Student: Which surface of the target does this nanobody cover?

Tutor: A patch of beta strands and nearby loop residues, with both hydrophobic and charged side chains, on a Por secretion system C-terminal sorting domain-containing protein from Flavobacteriaceae. All structures and binding effects here are computed, so experiments might show something different.

Student: The target sequence is: MKEKYLYIFLLFIITSFSVQAQTAKNSGIAEQTKTENPLEKVQIYPNPVTGGKIYVNAENSSFKTIELYDMLGKRILVTEMNNYQKEINVSNLKAGVYILKLSEKNNSITRKIIIK

The starting nanobody is: QVQLQESGGGLVQPGGSLRLSCAASGFTFSKEDMYWVRQAPEKGLEWVSTINPSGSKTYYKDSVKGRFTVSRDNAKNTLYLQMNSLKPEDAAQYYCATTLDIGIEDKFYRGQGTQVTVSS

Computed backbone of the complex, before any changes:
Amino acid sequence: MKEKYLYIFLLFIITSFSVQAQTAKNSGIAEQTKTENPLEKVQIYPNPVTGGKIYVNAENSSFKTIELYDMLGKRILVTEMNNYQKEINVSNLKAGVYILKLSEKNNSITRKIIIK
Amino acid sequence: QVQLQESGGGLVQPGGSLRLSCAASGFTFSKEDMYWVRQAPEKGLEWVSTINPSGSKTYYKDSVKGRFTVSRDNAKNTLYLQMNSLKPEDAAQYYCATTLDIGIEDKFYRGQGTQVTVSS
Repeated sequence: MKEKYLYIFLLFIITSFSVQAQTAKNSGIAEQTKTENPLEKVQIYPNPVTGGKIYVNAENSSFKTIELYDMLGKRILVTEMNNYQKEINVSNLKAGVYILKLSEKNNSITRKIIIK
Repeated sequence: QVQLQESGGGLVQPGGSLRLSCAASGFTFSKEDMYWVRQAPEKGLEWVSTINPSGSKTYYKDSVKGRFTVSRDNAKNTLYLQMNSLKPEDAAQYYCATTLDIGIEDKFYRGQGTQVTVSS
């Protein structure tokens, strides 16, 4: 096998495809270096909250803690879920911006919630 | 470091208008939801308005809807609140605010505020 001809063909292919693919793949490669957090797939709705209830849909049934904080950092509500969906009653809370924190053993996420 | 600097407050008569500005720095302003919140003496912090990163979605507390307009200029890193038909109940310290995901902790950031006084 003549490695010189293989080297030349590989360079030609790379220059023909890699300009477009490397631009998109560079963005995709950068995504691959990020740490995965499975809680990022959790859905929290509706947002804004207009009916006094928040629904949390999780990708698994592992034990999770749900906390709601006001803008001063005060914890307003603490609850738990161990199923694929949790309903949270917030009908007694003032309109405003809140942070919902969802935690499990090794991961946590936050979401901004508008209560109208 | 995150900085939010409000301006444009002052004394106005009932029915008057004011335009607040908030200069932002130390974060990518165009990627963040922005909020206006207010606090009257001996009262808790009260949410007033929210605007999404592009400015295409705006939300208001019911008591200000139709009177207040939130907007943003991402080229100038500036948030605005146009306040019309001001009432005595609108008198407060007004803050612009945001939430930033910097590591594990949730952070609300707000400026020092600007005072709005409505006198009869």

With each chain numbered sequentially, not by an antibody scheme, what does Y to W at position 35 do in the binder's CDR1?

Tutor: That mutant is expected to be a weaker binder than the start, which remains the incumbent, our best design so far. Tryptophan is bulkier and lacks tyrosine's hydroxyl, but neither design has a reliable pose, so contacts cannot explain the result.

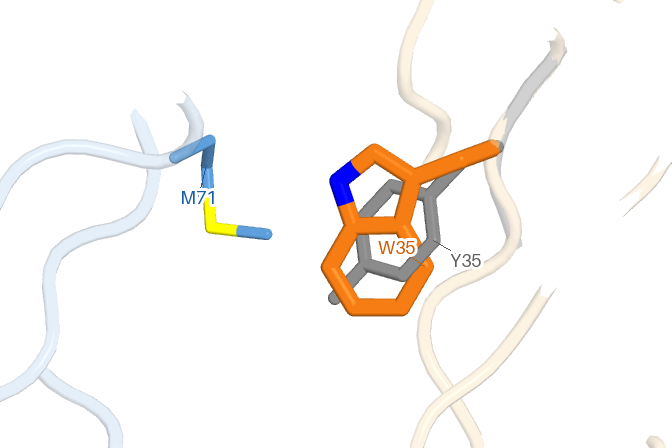
Y to W at position 35 near target M71, with the old binder laid onto the new pose, the old side chain gray, the new one orange and target residues blue. Only one of the repeated predictions is pictured each time, with dashes for its possible hydrogen bonds; the discussion ignores those that don't recur across predictions.

Student: What about F to Y at position 108, in CDR3?

Tutor: It is inferior by the score. The substitution adds only a hydroxyl to the ring, and with the binder's placement still uncertain, I cannot say what that group meets.

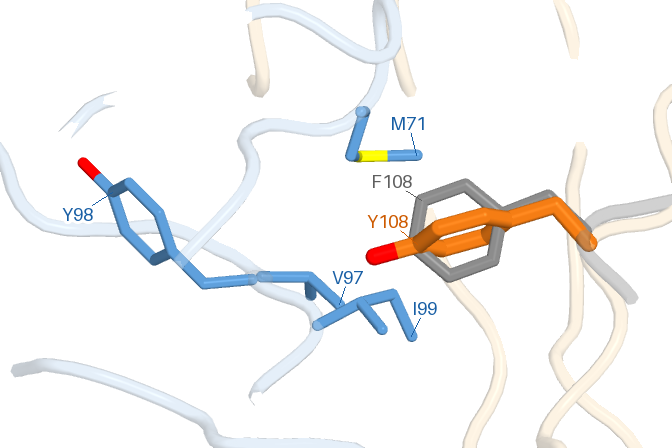
F to Y at position 108 with target M71, V97, Y98 and I99, the old binder laid onto the new pose.

Student: And D to E at position 33, in CDR1?

Tutor: Weaker binding is expected. Glutamate keeps the negative charge and carries it one carbon farther out, but there is no dependable pose to show why that matters.

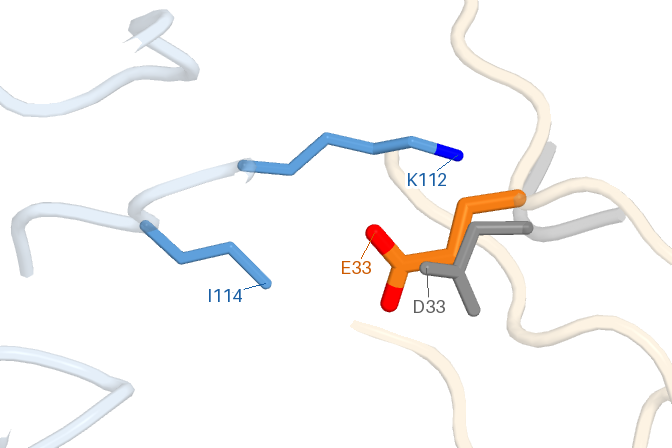
D to E at position 33, with target K112 and I114.

Student: Suppose it is D to Y at position 33 instead.

Tutor: By the score, that is also inferior to the start. An aromatic ring replaces the small acid, and the docking stays unresolved. Aspartate is preferred to both alternatives and stays.

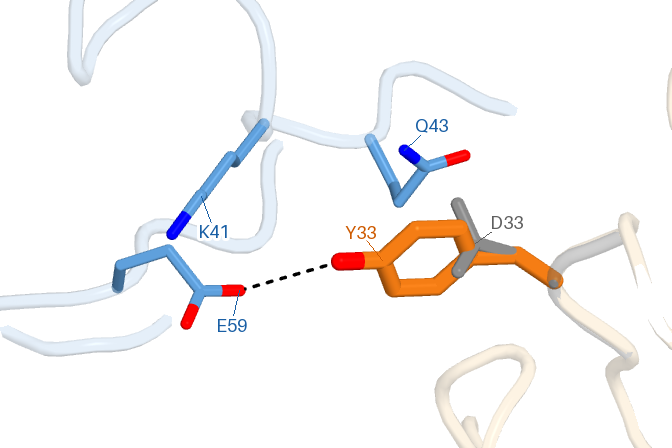
D to Y at position 33 with target K41, Q43 and E59, the old binder laid onto the new pose.

Student: How does F to V at position 108 fare?

Tutor: This mutant is expected to be a weaker binder. Valine is still hydrophobic, though smaller and branched near the backbone. Neither version offers trustworthy contacts to compare.

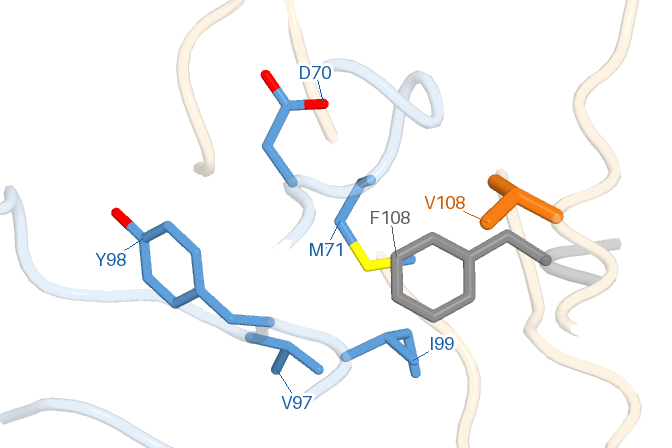
F to V at position 108, with target D70, M71, V97, Y98 and I99.

Student: And F to L at position 108?

Tutor: It too is inferior by the score, so the start is still the incumbent. Leucine keeps much of the hydrophobic bulk without the flat ring, but the pose is again too uncertain to interpret.

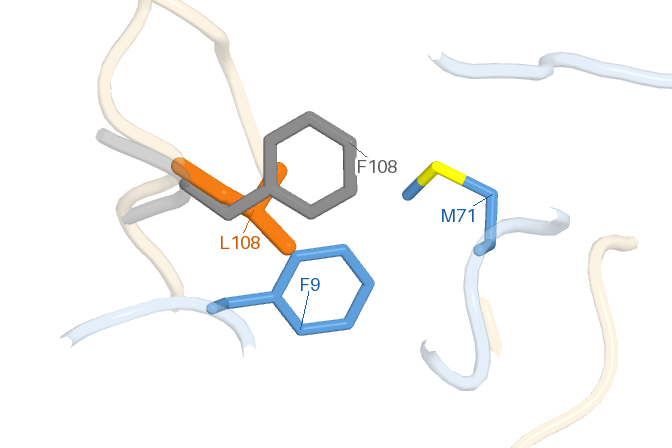
F to L at position 108 with target F9 and M71, the old binder laid onto the new pose.

Student: What happens with I to G at position 104, in CDR3?

Tutor: The mutant is expected to be a far stronger binder and becomes the incumbent. It has a well-defined pose, yet G104 only grazes target T110. I infer that the gain comes from the loop's shape: glycine sheds a bulky side chain and allows backbone angles that isoleucine resists.

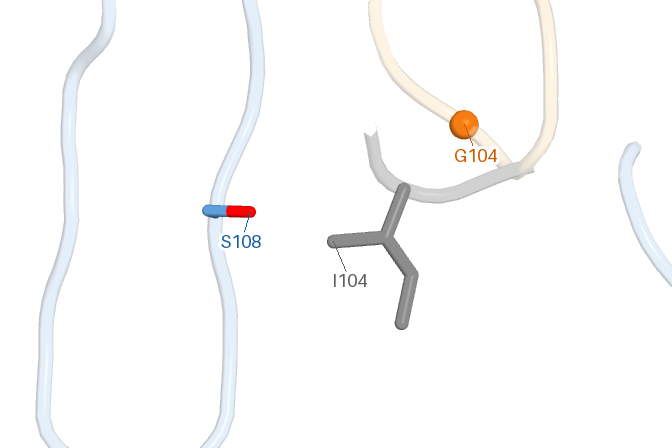
I to G at position 104, with target S108.

Student: With G104 carried forward, what does Y to K at position 59 do in CDR2?

Tutor: It makes the design far inferior by the score. Y59 rests against target P48 and I114, whereas the lysine mutant has no reliable pose. A broad ring probably suits those nonpolar residues better than a flexible, charged chain.

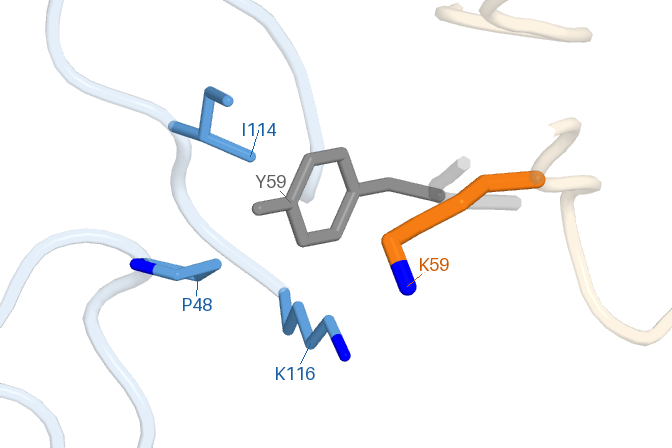
Y to K at position 59, with target P48, I114 and K116.

Student: What about T to Q at position 99, in CDR3?

Tutor: A much weaker binder is expected. T99 lies against target K112, and with glutamine the placement becomes uncertain. Both residues are polar, so the extra length may be what fits badly.

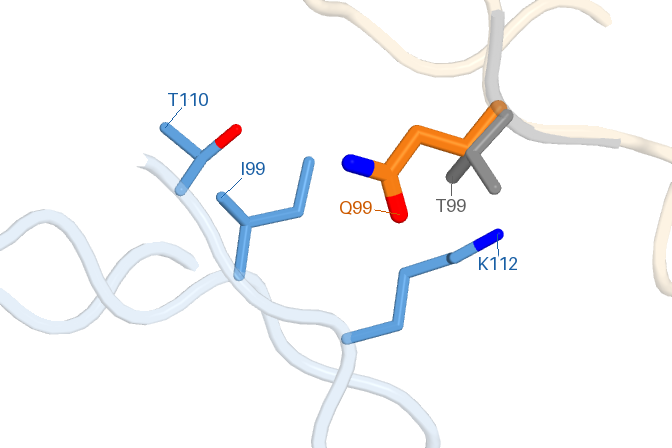
T to Q at position 99 with target I99, T110 and K112, the mutant laid onto the earlier design's pose.

Student: And D to L at position 101, in the same loop?

Tutor: It is about level by the score, and the incumbent keeps D101. Neither residue makes a consistent target contact, which may explain the tolerance. The pose does shift: binder W47 gains contact with target M71, while target T110 loses its packing with binder E105 and a backbone hydrogen bond from D106.

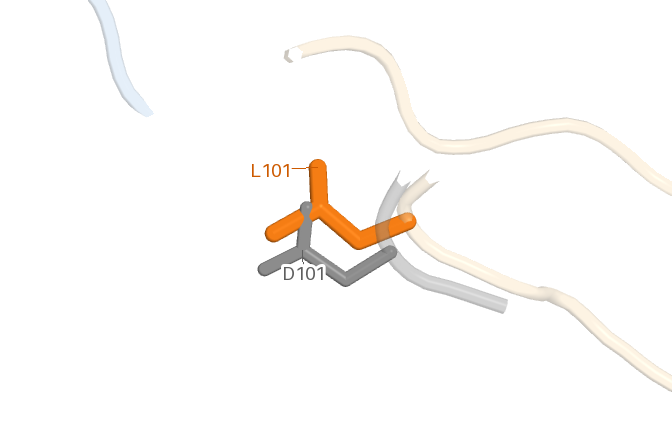
D to L at position 101, with no target residue near enough to be drawn.

Student: What does G to S at position 104 give?

Tutor: A mutant expected to bind far more weakly. Glycine's light touch on target T110 gives way to an unresolved pose. Since even a small side chain is costly, the loop plausibly depends on glycine's backbone freedom.

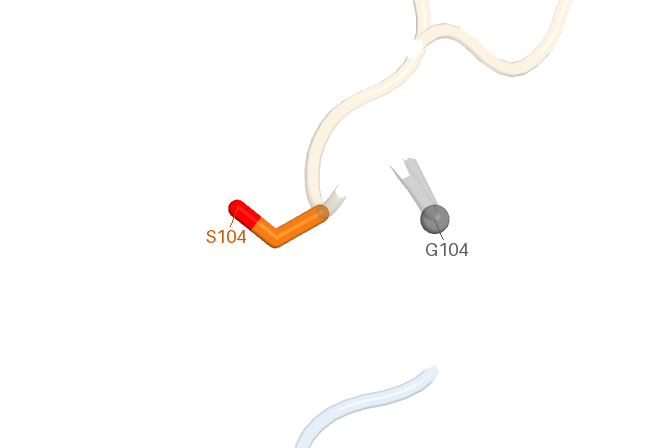
G to S at position 104, the mutant laid onto the earlier design's pose, with no target residue near enough to be drawn.

Student: Next door in CDR3, how about E to S at position 105?

Tutor: That is far inferior by the score. E105 forms a salt bridge with target K101 and leans on T110, while the serine mutant cannot be placed with confidence. Serine has neither the charge nor the reach, which probably matters in this pose.

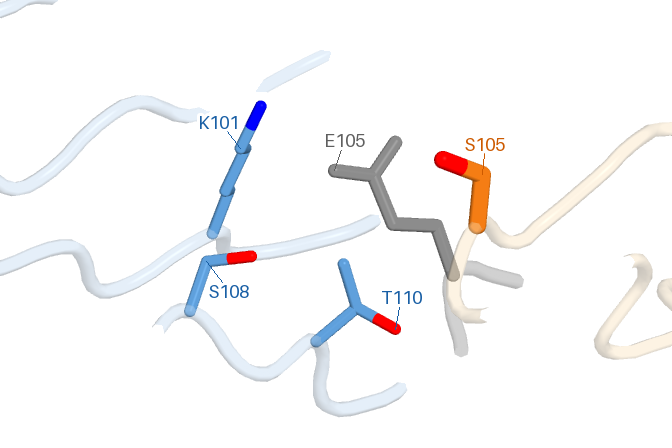
E to S at position 105 with target K101, S108 and T110, the mutant laid onto the earlier design's pose.

Student: What does F to Y at position 108 do now that G104 is present?

Tutor: Here it is expected to give a much weaker binder. F108 sits among target D70, M71, V97, Y98 and I99, and tyrosine leaves no dependable pose. This largely hydrophobic patch may lack either room or a partner for the hydroxyl.

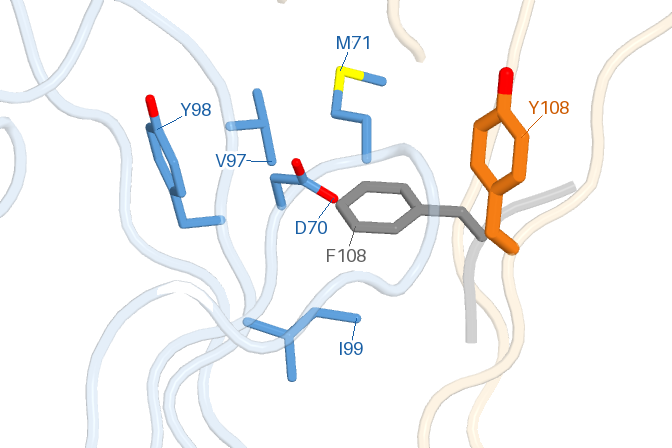
F to Y at position 108 with target D70, M71, V97, Y98 and I99, the mutant laid onto the earlier design's pose.

Student: And F to A at position 108?

Tutor: It is far superior by the score, so the incumbent now carries G104 and A108. Of the ring's partners, alanine keeps only target M71 and I99, and the pose shifts. Binder Y35 now meets target M71, and framework L45 meets target D70 and M71. Meanwhile binder V37 leaves M71, and W47 leaves target V97 and I114.

Removing the ring may let the whole binder settle differently. Smaller is not automatically better, though: valine and leucine both rank below phenylalanine, albeit in the design with I104.

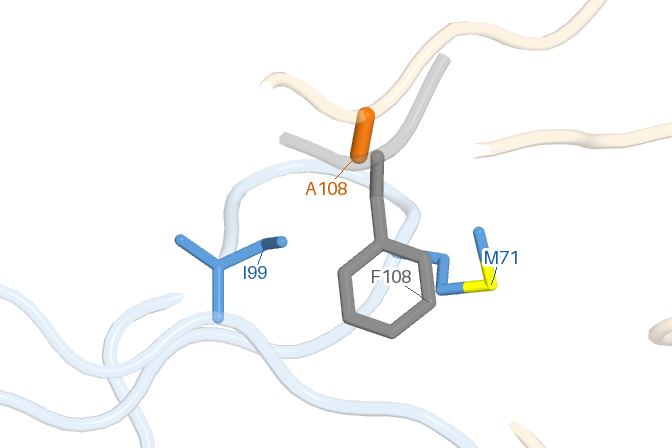
F to A at position 108 with target M71 and I99, the old binder laid onto the new pose.

Student: On that incumbent, what does G to Q at position 104 do?

Tutor: The expectation is a weaker binder. Either residue makes a backbone hydrogen bond to target R111, but the pose moves, bringing binder Q39 against target L72 and taking A108 off target M71. As with isoleucine and serine, a side chain here may restrict the loop's shape.

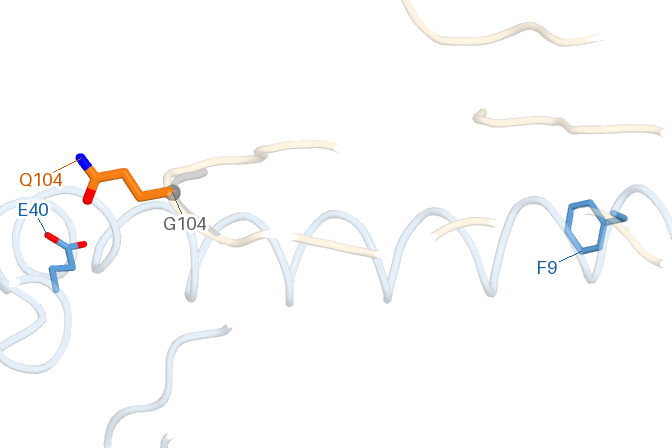
G to Q at position 104, with target F9 and E40.

Student: How about D to I at position 106, also in CDR3?

Tutor: By the score, it is far inferior. D106 hydrogen-bonds through its backbone to target T110, including a backbone-to-backbone bond, lies against R111 and K112, and bonds to the backbone of K112. Isoleucine touches T110 and R111 and keeps a backbone bond to T110, but loses the backbone pairing and the K112 contacts.

The pose shifts too. Binder T99 replaces A97 against target M71, binder E105 packs against target T110 instead of I109, and G104 loses its bond to target R111. Aspartate's polar side chain probably helps align the loop with this strand.

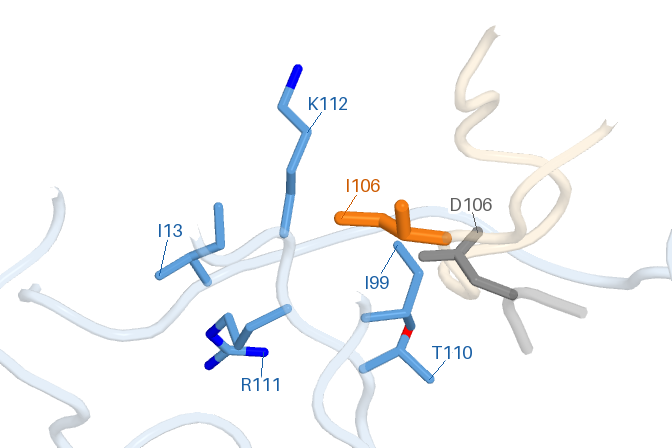
D to I at position 106, with target I13, I99, T110, R111 and K112.

Student: What comes of E to K at position 105?

Tutor: Predicted binding is essentially unchanged, so the incumbent stays. In its pose, E105 lies against target I109 and hydrogen-bonds to T110 and its backbone. Lysine bonds to target S108 instead. As the binder shifts, its Q39 reaches target L72 and its T99 loses a hydrogen bond to target K112. Negative charge at 105 therefore seems dispensable once A108 is present.

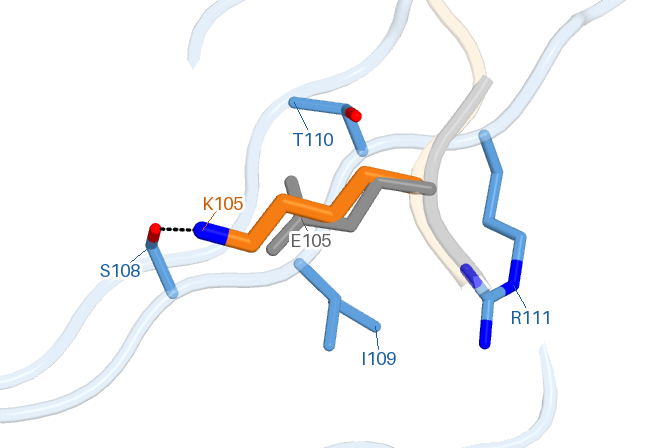
E to K at position 105, with target S108, I109, T110 and R111.

Student: And E to D at position 105?

Tutor: This mutant is expected to be a stronger binder and becomes the incumbent. D105 retains only the hydrogen bond to the backbone of target T110, and binder T99 loses its bond to target K112. The contacts do not explain the gain, although a shorter side chain may cost less to hold still.

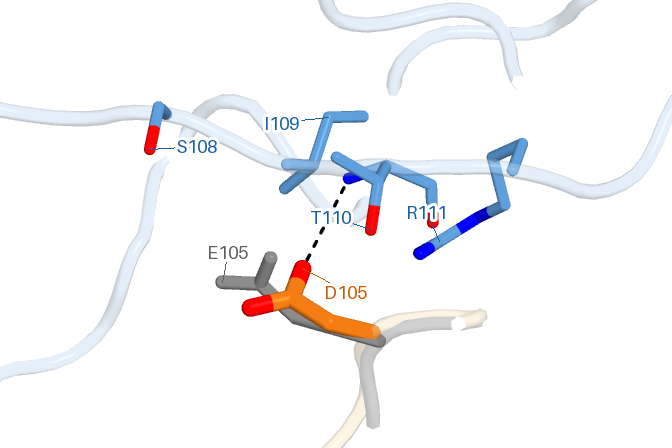
E to D at position 105, with target S108, I109, T110 and R111.

Student: Which design is best overall?

Tutor: The one combining I to G at position 104, E to D at position 105 and F to A at position 108. It is far superior to the start by the score, and its interface is predicted with confidence.

Its sequence is: QVQLQESGGGLVQPGGSLRLSCAASGFTFSKEDMYWVRQAPEKGLEWVSTINPSGSKTYYKDSVKGRFTVSRDNAKNTLYLQMNSLKPEDAAQYYCATTLDIGGDDKAYRGQGTQVTVSS

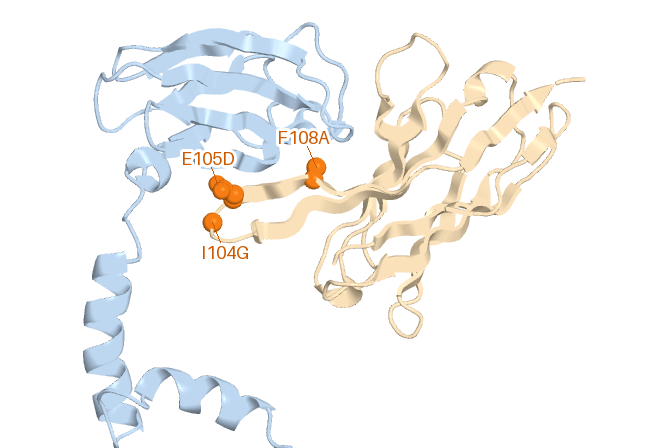
The whole final complex, with the target pale blue, the binder pale orange and the side chains that differ from the start as orange spheres.

Student: So what does this target want from a binder?

Tutor: The predictions favor a CDR3 that hydrogen-bonds along the target strand from T110 to K112, largely through backbone atoms. That means glycine at 104, aspartate at 106 and preferably aspartate at 105. Target K112 is also held by a salt bridge from binder D33, a hydrogen bond from Y35 and packing from the compact T99.

They also favor nonpolar cover beside that strand. Binder Y35, L45, A97 and A108 gather around target M71, with Y35 also reaching target V97 and the small A108 reaching target I99. Framework L45, Y95 and R110 cover target L72, and framework W47 lies on target A95 and G96, though no substitution tests these framework residues.

The predictions disfavor a side chain at 104, isoleucine at 106, larger residues at 108, and the bigger replacements at 33, 35 and 99. Lysine at 59 and serine at 105 are also costly, at least while F108 is present. Position 101, with no steady target contact in that same background, accepts either aspartate or leucine.